The starting design was a 73-residue minibinder against the TnpV protein of Ructibacterium gallinarum.

Target sequence: MTELTYTQNGDYLMPDLTAEVQSQRIGKYGMIRLKFLKNNRRSLYSAMKIKGTLMEHLTEMDKIAREQVEGMVSQMAQAESVTEQMKADNPLEWTRRMNNFKHSAEEIVISSLLHS

Starting design: MTEEEKIELAKKVIEYALKKQGSPPPPLEPVYTYDPEDDQIIVKFPGYDPTEEEIIIISVKSLIRLGEEAEKQ

Co-folded model of the target and the binder:
Amino acid sequence: MTELTYTQNGDYLMPDLTAEVQSQRIGKYGMIRLKFLKNNRRSLYSAMKIKGTLMEHLTEMDKIAREQVEGMVSQMAQAESVTEQMKADNPLEWTRRMNNFKHSAEEIVISSLLHS
Amino acid sequence: MTEEEKIELAKKVIEYALKKQGSPPPPLEPVYTYDPEDDQIIVKFPGYDPTEEEIIIISVKSLIRLGEEAEKQ
């Protein structure tokens, strides 16, 4: 689902419909950034809308945030010896630990990146 | 247009786009909300993993144009 278009060589039945819809996609972190801009950075929000750069900014912030969270979770798991062996031996505990790492990483990324 | 009419237009446009792309129906019903400040529809596609939620934001102006193009085909 990461394609800019779903057609394989431009077999759209309706030109630009799929590409235009896909260009409006963001994830959870992009939405957090959007809400922050609308509530706390009104001038910047309005300027990006007028320039047509808002969605590009949101998708980039979403990508960066996702990468930072994933990297931090990996580092936390390594630091606490949460391993593939633990996943095999005790999948419920592994999941609990990984979710806790993710929540912690998200708190940091939201405050340091998405709310800046 | 009323908020309800704007949401119905968004449903038609999104359903048409997914059908034309050959996409399987989403596993859960998408959630449509209207943002009156910017006259936009926000479409949330829930997933099994909450971090894989996808959100589409489309202005009503774009939806009218896309809906008209969909009816021509």

The binder's third strand paired with a short target strand, I55 and I57 making backbone hydrogen bonds to target I26 and Q24 while E54 formed a salt bridge with target R25. The binder's acidic D35, E37 and D38 faced target K38, R42 and K49. Its two helices lay against the target from L13 to E20, and its loop residue T51 reached target R66 and K102.

All structures and outcomes here were computed, each verdict resting on a model's assessment of the interface rather than on an experiment. Each mutant was compared with its parent, the best design up to that point.

## Mutant 1: E37Y

E37Y sharply decreased predicted affinity. The loop glutamate had formed a salt bridge with target R42, and with tyrosine there the complex could not be modelled with confidence. A bulky, neutral ring was probably a poor substitute for a carboxylate beside this basic patch.

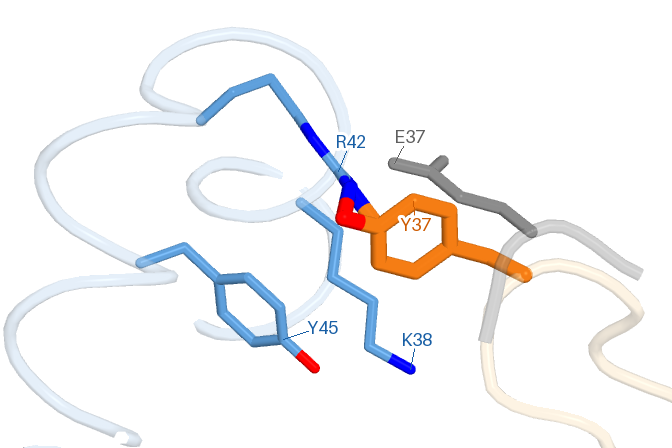
E37Y near target K38, R42 and Y45, with the old side chain in gray, the new one in orange and target residues in blue. Each close-up shows one of several predicted models, with close polar atoms joined by dashes; the discussion ignores those that don't recur across predictions.

## Mutant 2: E54A, I57F

With E54A and I57F, both in the third strand, predicted binding was reduced. No reliable pose emerged. Alanine could not keep the salt bridge to target R25, and phenylalanine may have crowded the backbone pairing with target Q24. Either could have been responsible.

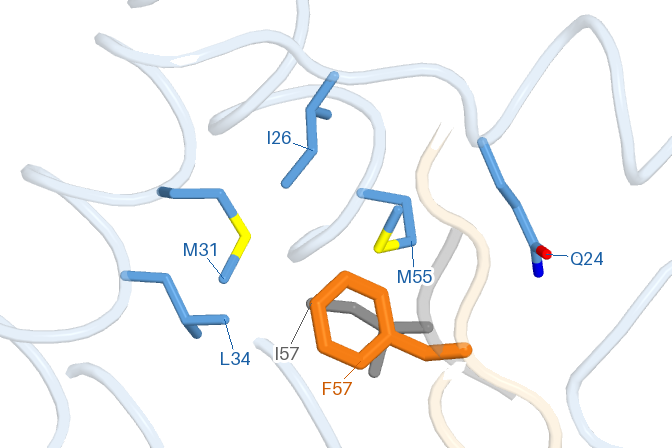
I57F with target Q24, I26, M31, L34 and M55.

## Mutant 3: K20L, E54W, I58K

Predicted affinity decreased for K20L, E54W and I58K together. In the parent, K20 of the first helix rested on target L13, and strand residue I58 only grazed target V21 and Q24. The mutant's placement was uncertain, but tryptophan again removed the charge opposite target R25, a plausible cost.

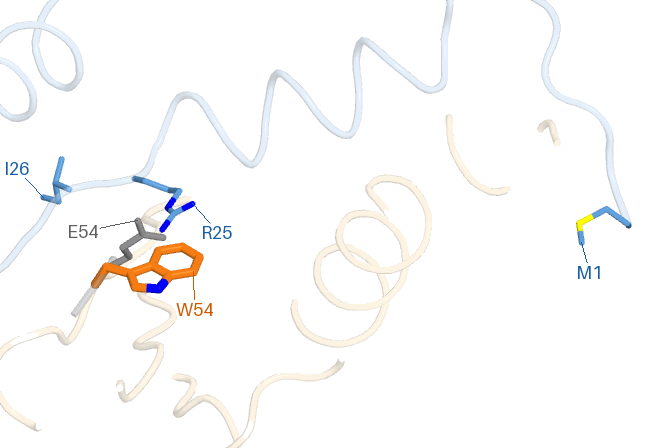
E54W with target M1, R25 and I26.

## Mutant 4: I57L

I57L improved predicted binding and became the parent. Leucine kept isoleucine's backbone hydrogen bond to target Q24, so the contacts did not explain the gain. Moving the branch one carbon outward may have fitted the nearby hydrophobic surface better.

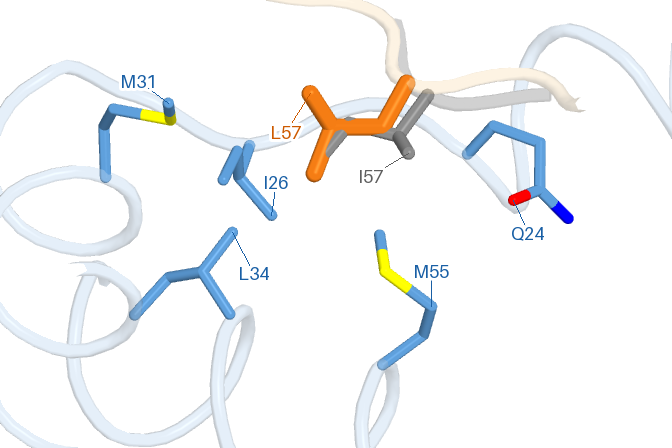
I57L with target Q24, I26, M31, L34 and M55.

## Mutant 5: Q21D, E53Q

Combining Q21D and E53Q greatly reduced predicted binding. Q21, in the first helix, had packed against target T18, while loop residue E53 had lightly touched target G27 and K28. One mutation added a negative charge and the other removed one, and with no trustworthy pose the cause remained open.

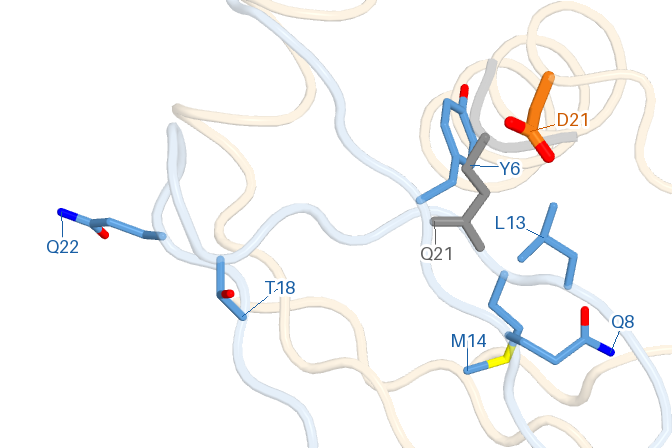
Q21D with target L13, M14, T18 and Q22.

## Mutant 6: D38S, E69K

D38S with E69K decreased predicted affinity. Loop residue D38 had formed salt bridges with target K38 and K49 and a hydrogen bond with target Y45; serine held none of these. K69, in the second helix, only brushed target E20. The binder shifted, gaining packing on target P15 but losing it on L17, T18 and R25. The missing aspartate was the likelier cause, though it was not tested alone.

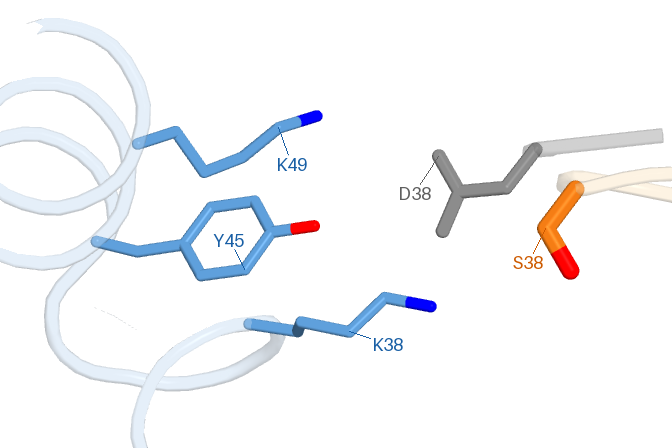
D38S with target K38, Y45 and K49.

## Mutant 7: A17N, Q21H, T51Y

Predicted binding was reduced by A17N, Q21H and T51Y. In the first helix, N17 packed on target V21, which alanine had scarcely reached, but H21 lost contact with target T18. Y51 still lay against target K102 without threonine's hydrogen bond, and in the shifted pose binder D49 lost its salt bridge to that lysine. These losses may have outweighed the new packing.

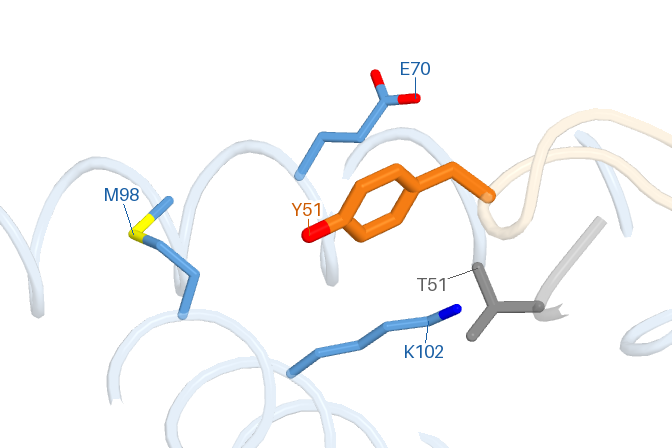
T51Y with target E70, M98 and K102, the old binder laid onto the new pose.

## Mutant 8: G47T, I55S

G47T and I55S increased predicted affinity, and both were carried forward. T47 brought a previously uninvolved loop position just within reach of target D11. S55 kept the backbone bond to target I26 and the packing on M31, but no longer packed on I26. The binder moved, giving up first-helix packing on target L17 and T18, while E53 gained a backbone hydrogen bond to target K28. This longer strand pairing may explain the gain, which could not be assigned to either mutation.

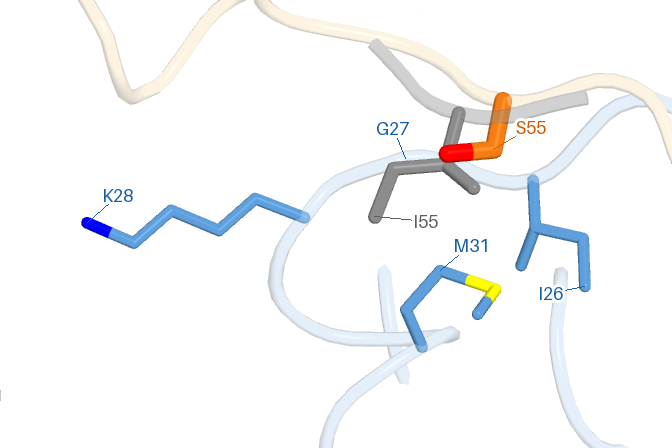
I55S with target I26, G27, K28 and M31.

## Mutant 9: E53A

On its own, E53A reduced predicted binding. The backbone bond to target K28 gave way to faint contact with G27 and K28, although binder I14 gained packing on target P15. Alanine has the backbone groups needed for that bond, so a longer side chain may have helped hold the loop in place.

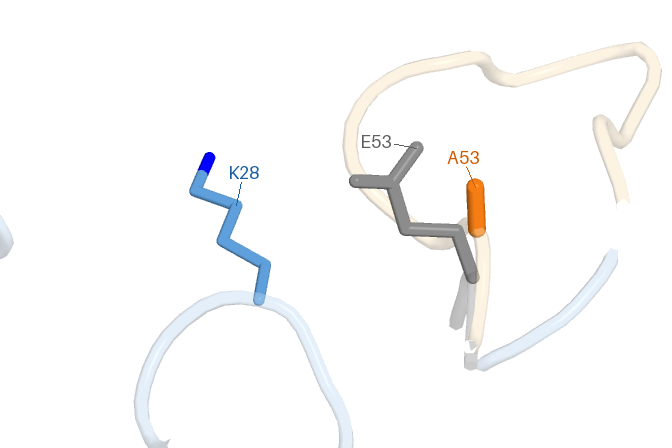
E53A beside target K28.

## Mutant 10: I42L, E53P

Predicted affinity decreased with I42L and E53P. In the second strand, leucine packed on target M31 as isoleucine had. Proline, which has no amide hydrogen and restricts the backbone, touched target K28 without the hydrogen bond. The shifted binder gained contacts with target R42 and Y45 but lost those from D49 and T51 to target K102 and R66, apparently a poor trade.

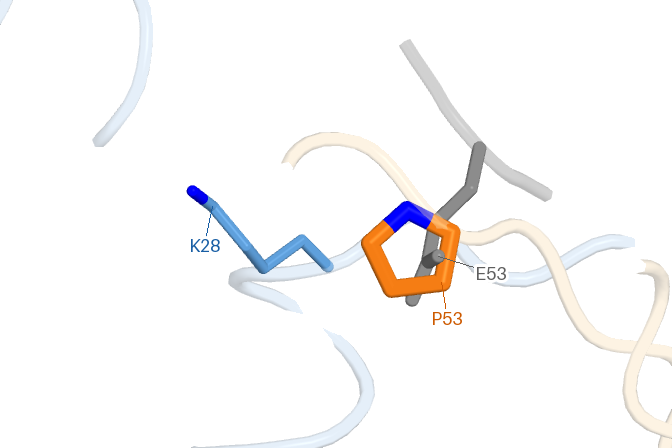
E53P beside target K28.

## Mutant 11: P27G, E54P

The pair P27G and E54P reduced predicted binding. Loop position 27 made no lasting contact in either form. E54 had packed on target M14 and paired with R25, whereas proline merely rested on R25. The pose changed and E53 lost its backbone bond to target K28, suggesting that proline disturbed the strand as well as removing its charge.

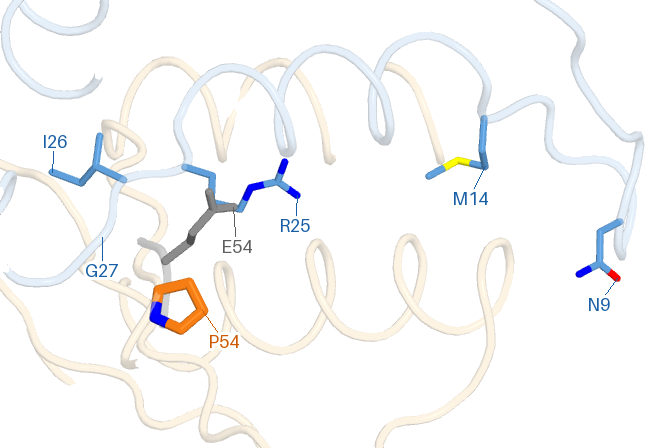
E54P with target M14, R25, I26 and G27.

## Mutant 12: I58T

I58T left predicted binding essentially unchanged, and the parent was retained. The pose shifted, but neither residue at this third-strand position touched the target consistently, which probably explained the tolerance for a polar group.

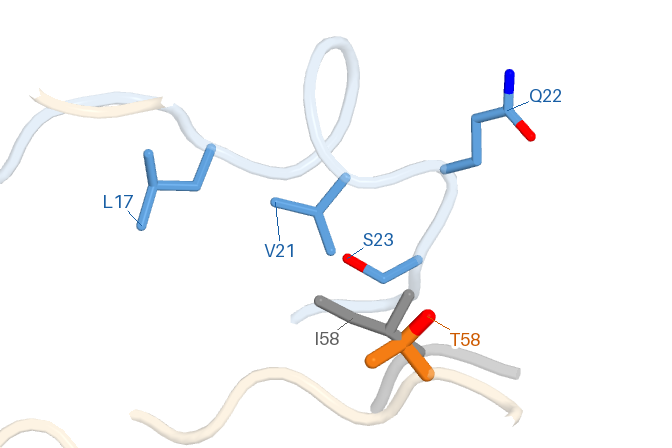
I58T with target L17, V21, Q22 and S23.

## Mutant 13: F45L, K72A

F45L and K72A increased predicted affinity, giving a new parent. F45, in the second strand, had packed on target M14, while leucine only skimmed target R25. Position 72, in the second helix, stayed clear of the target. As the binder resettled, I14, Y16 and Q21 packed on target V21, L17 and T18, at the cost of contacts from I42 to target M31 and D49 to target K102. The smaller residue at 45 may have let the first helix settle, but it was not tested separately.

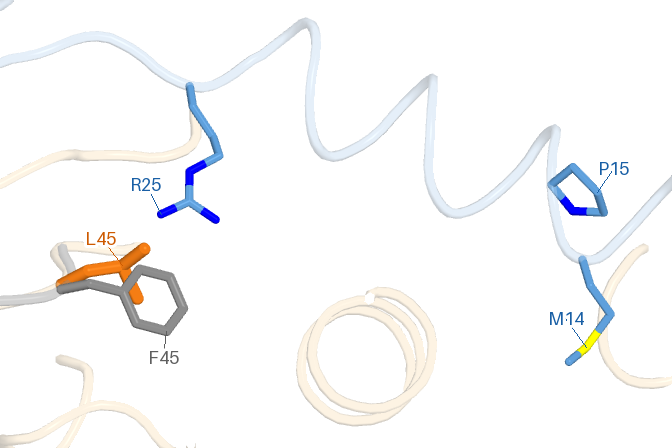
F45L with target M14, P15 and R25.

## Mutant 14: E53Y, A70G

Predicted binding was about the same after E53Y and A70G, and neither was kept. Y53 preserved the backbone bond to target K28 and added packing on it. In the second helix, G70 exchanged alanine's slight contact with target L17 for a backbone hydrogen bond to target Y12. The pose shifted, adding contacts with target M31, K28 and K102 but undoing the first helix's recent gains, and the effects seemed to cancel.

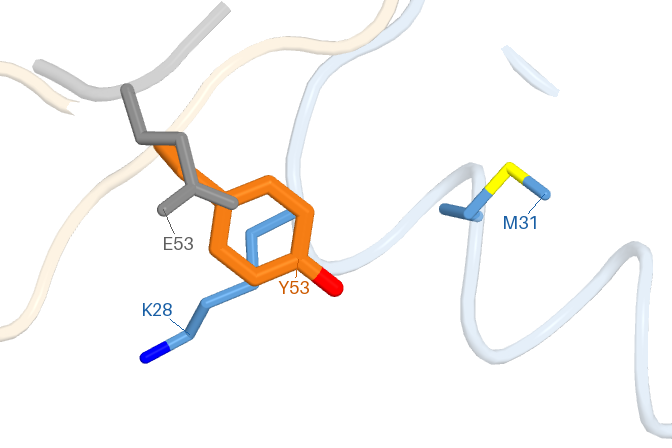
E53Y with target K28 and M31, the old binder laid onto the new pose.

## Mutant 15: S23E, E69Q, A70I

S23E, E69Q and A70I together improved predicted binding and were all carried forward. Loop position 23, previously out of contact, now formed a salt bridge with target R25. I70 packed on target L17, which alanine had hardly reached, while position 69 remained uninvolved. Binder Q21 lost a hydrogen bond to target Q22. Both the new charge pair and the added hydrophobic contact were plausible contributors.

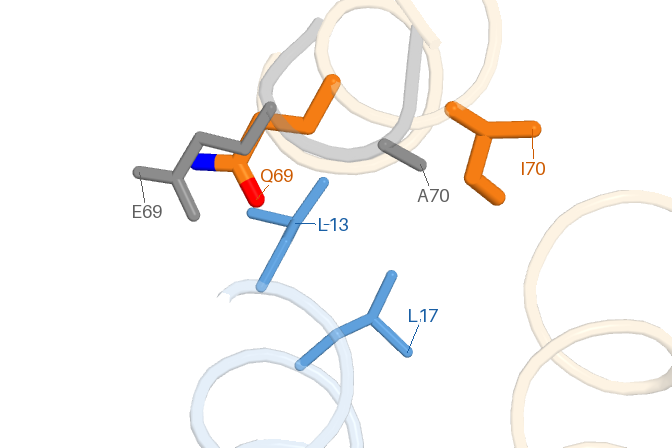
E69Q and A70I with target L13 and L17.

## Mutant 16: I41V

I41V made no appreciable difference to predicted affinity and was not adopted. Neither residue at this second-strand position engaged the target. Binder L57 lost its packing on target L34, without evident cost.

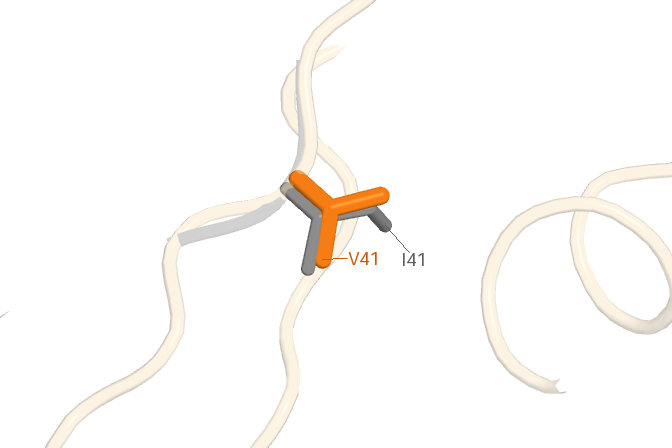
I41V, with no target residue close enough to be drawn.

## Mutant 17: T51P

T51P decreased predicted affinity, so the parent stayed. Threonine had made a backbone hydrogen bond to target R66 and packed on K102; proline did neither. Binder E52 picked up contacts with target K28 and K102, but E54 and I56 lost packing on target I26 and V21. The rigid ring probably reshaped the loop leading into the paired strand.

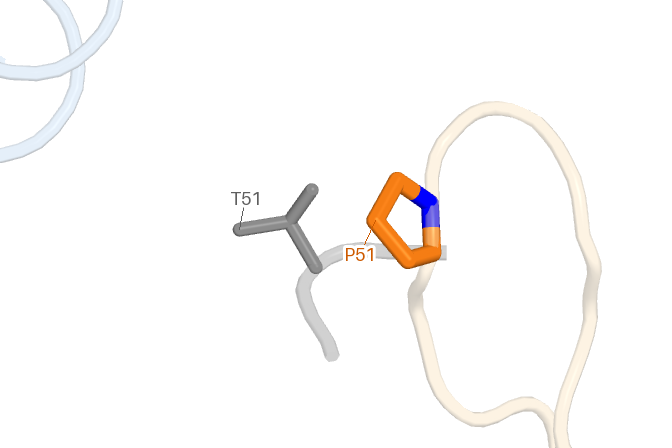
T51P, with the old binder laid onto the new pose and no target residue close enough to be drawn.

## The resulting design

Mutant 15 was the best overall, with a confidently modelled interface and far higher predicted affinity than the start. It carried S23E, F45L, G47T, I55S, I57L, E69Q, A70I and K72A.

Final design: MTEEEKIELAKKVIEYALKKQGEPPPPLEPVYTYDPEDDQIIVKLPTYDPTEEESILISVKSLIRLGEQIEAQ

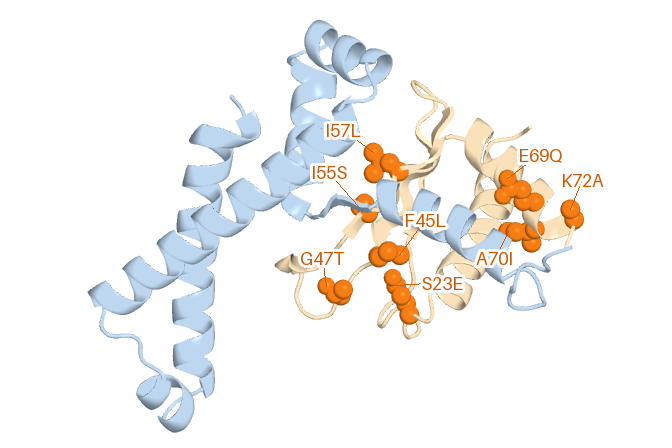
The final complex, with the target in pale blue, the binder in pale orange and side chains that differ from the start as orange spheres.

The predictions favored a binder that paired its backbone at 53, 55 and 57 with target K28, I26 and Q24. Serine sufficed at 55, and leucine at 57, the only isolated improvement, ended up against target I26, M31 and L34. They also favored acidic side chains facing the target's basic ones: E37 at R42, D35 and D38 at K38, D38 at K49, and E23 and E54 at R25. Hydrophobic binder residues covered target L17 (Y16, L66, I70) and V21 (I14, A17, I56), while T51 and Q21 held the contacts with target R66, K102 and T18.

The predictions argued against tyrosine at 37, alanine at 53 and proline at 51. Less directly, because other mutations came along, they discouraged proline at 53 or 54, removing the acid at 38 or 54, and replacing Q21. Positions 41 and 58 tolerated the smaller residues tried there.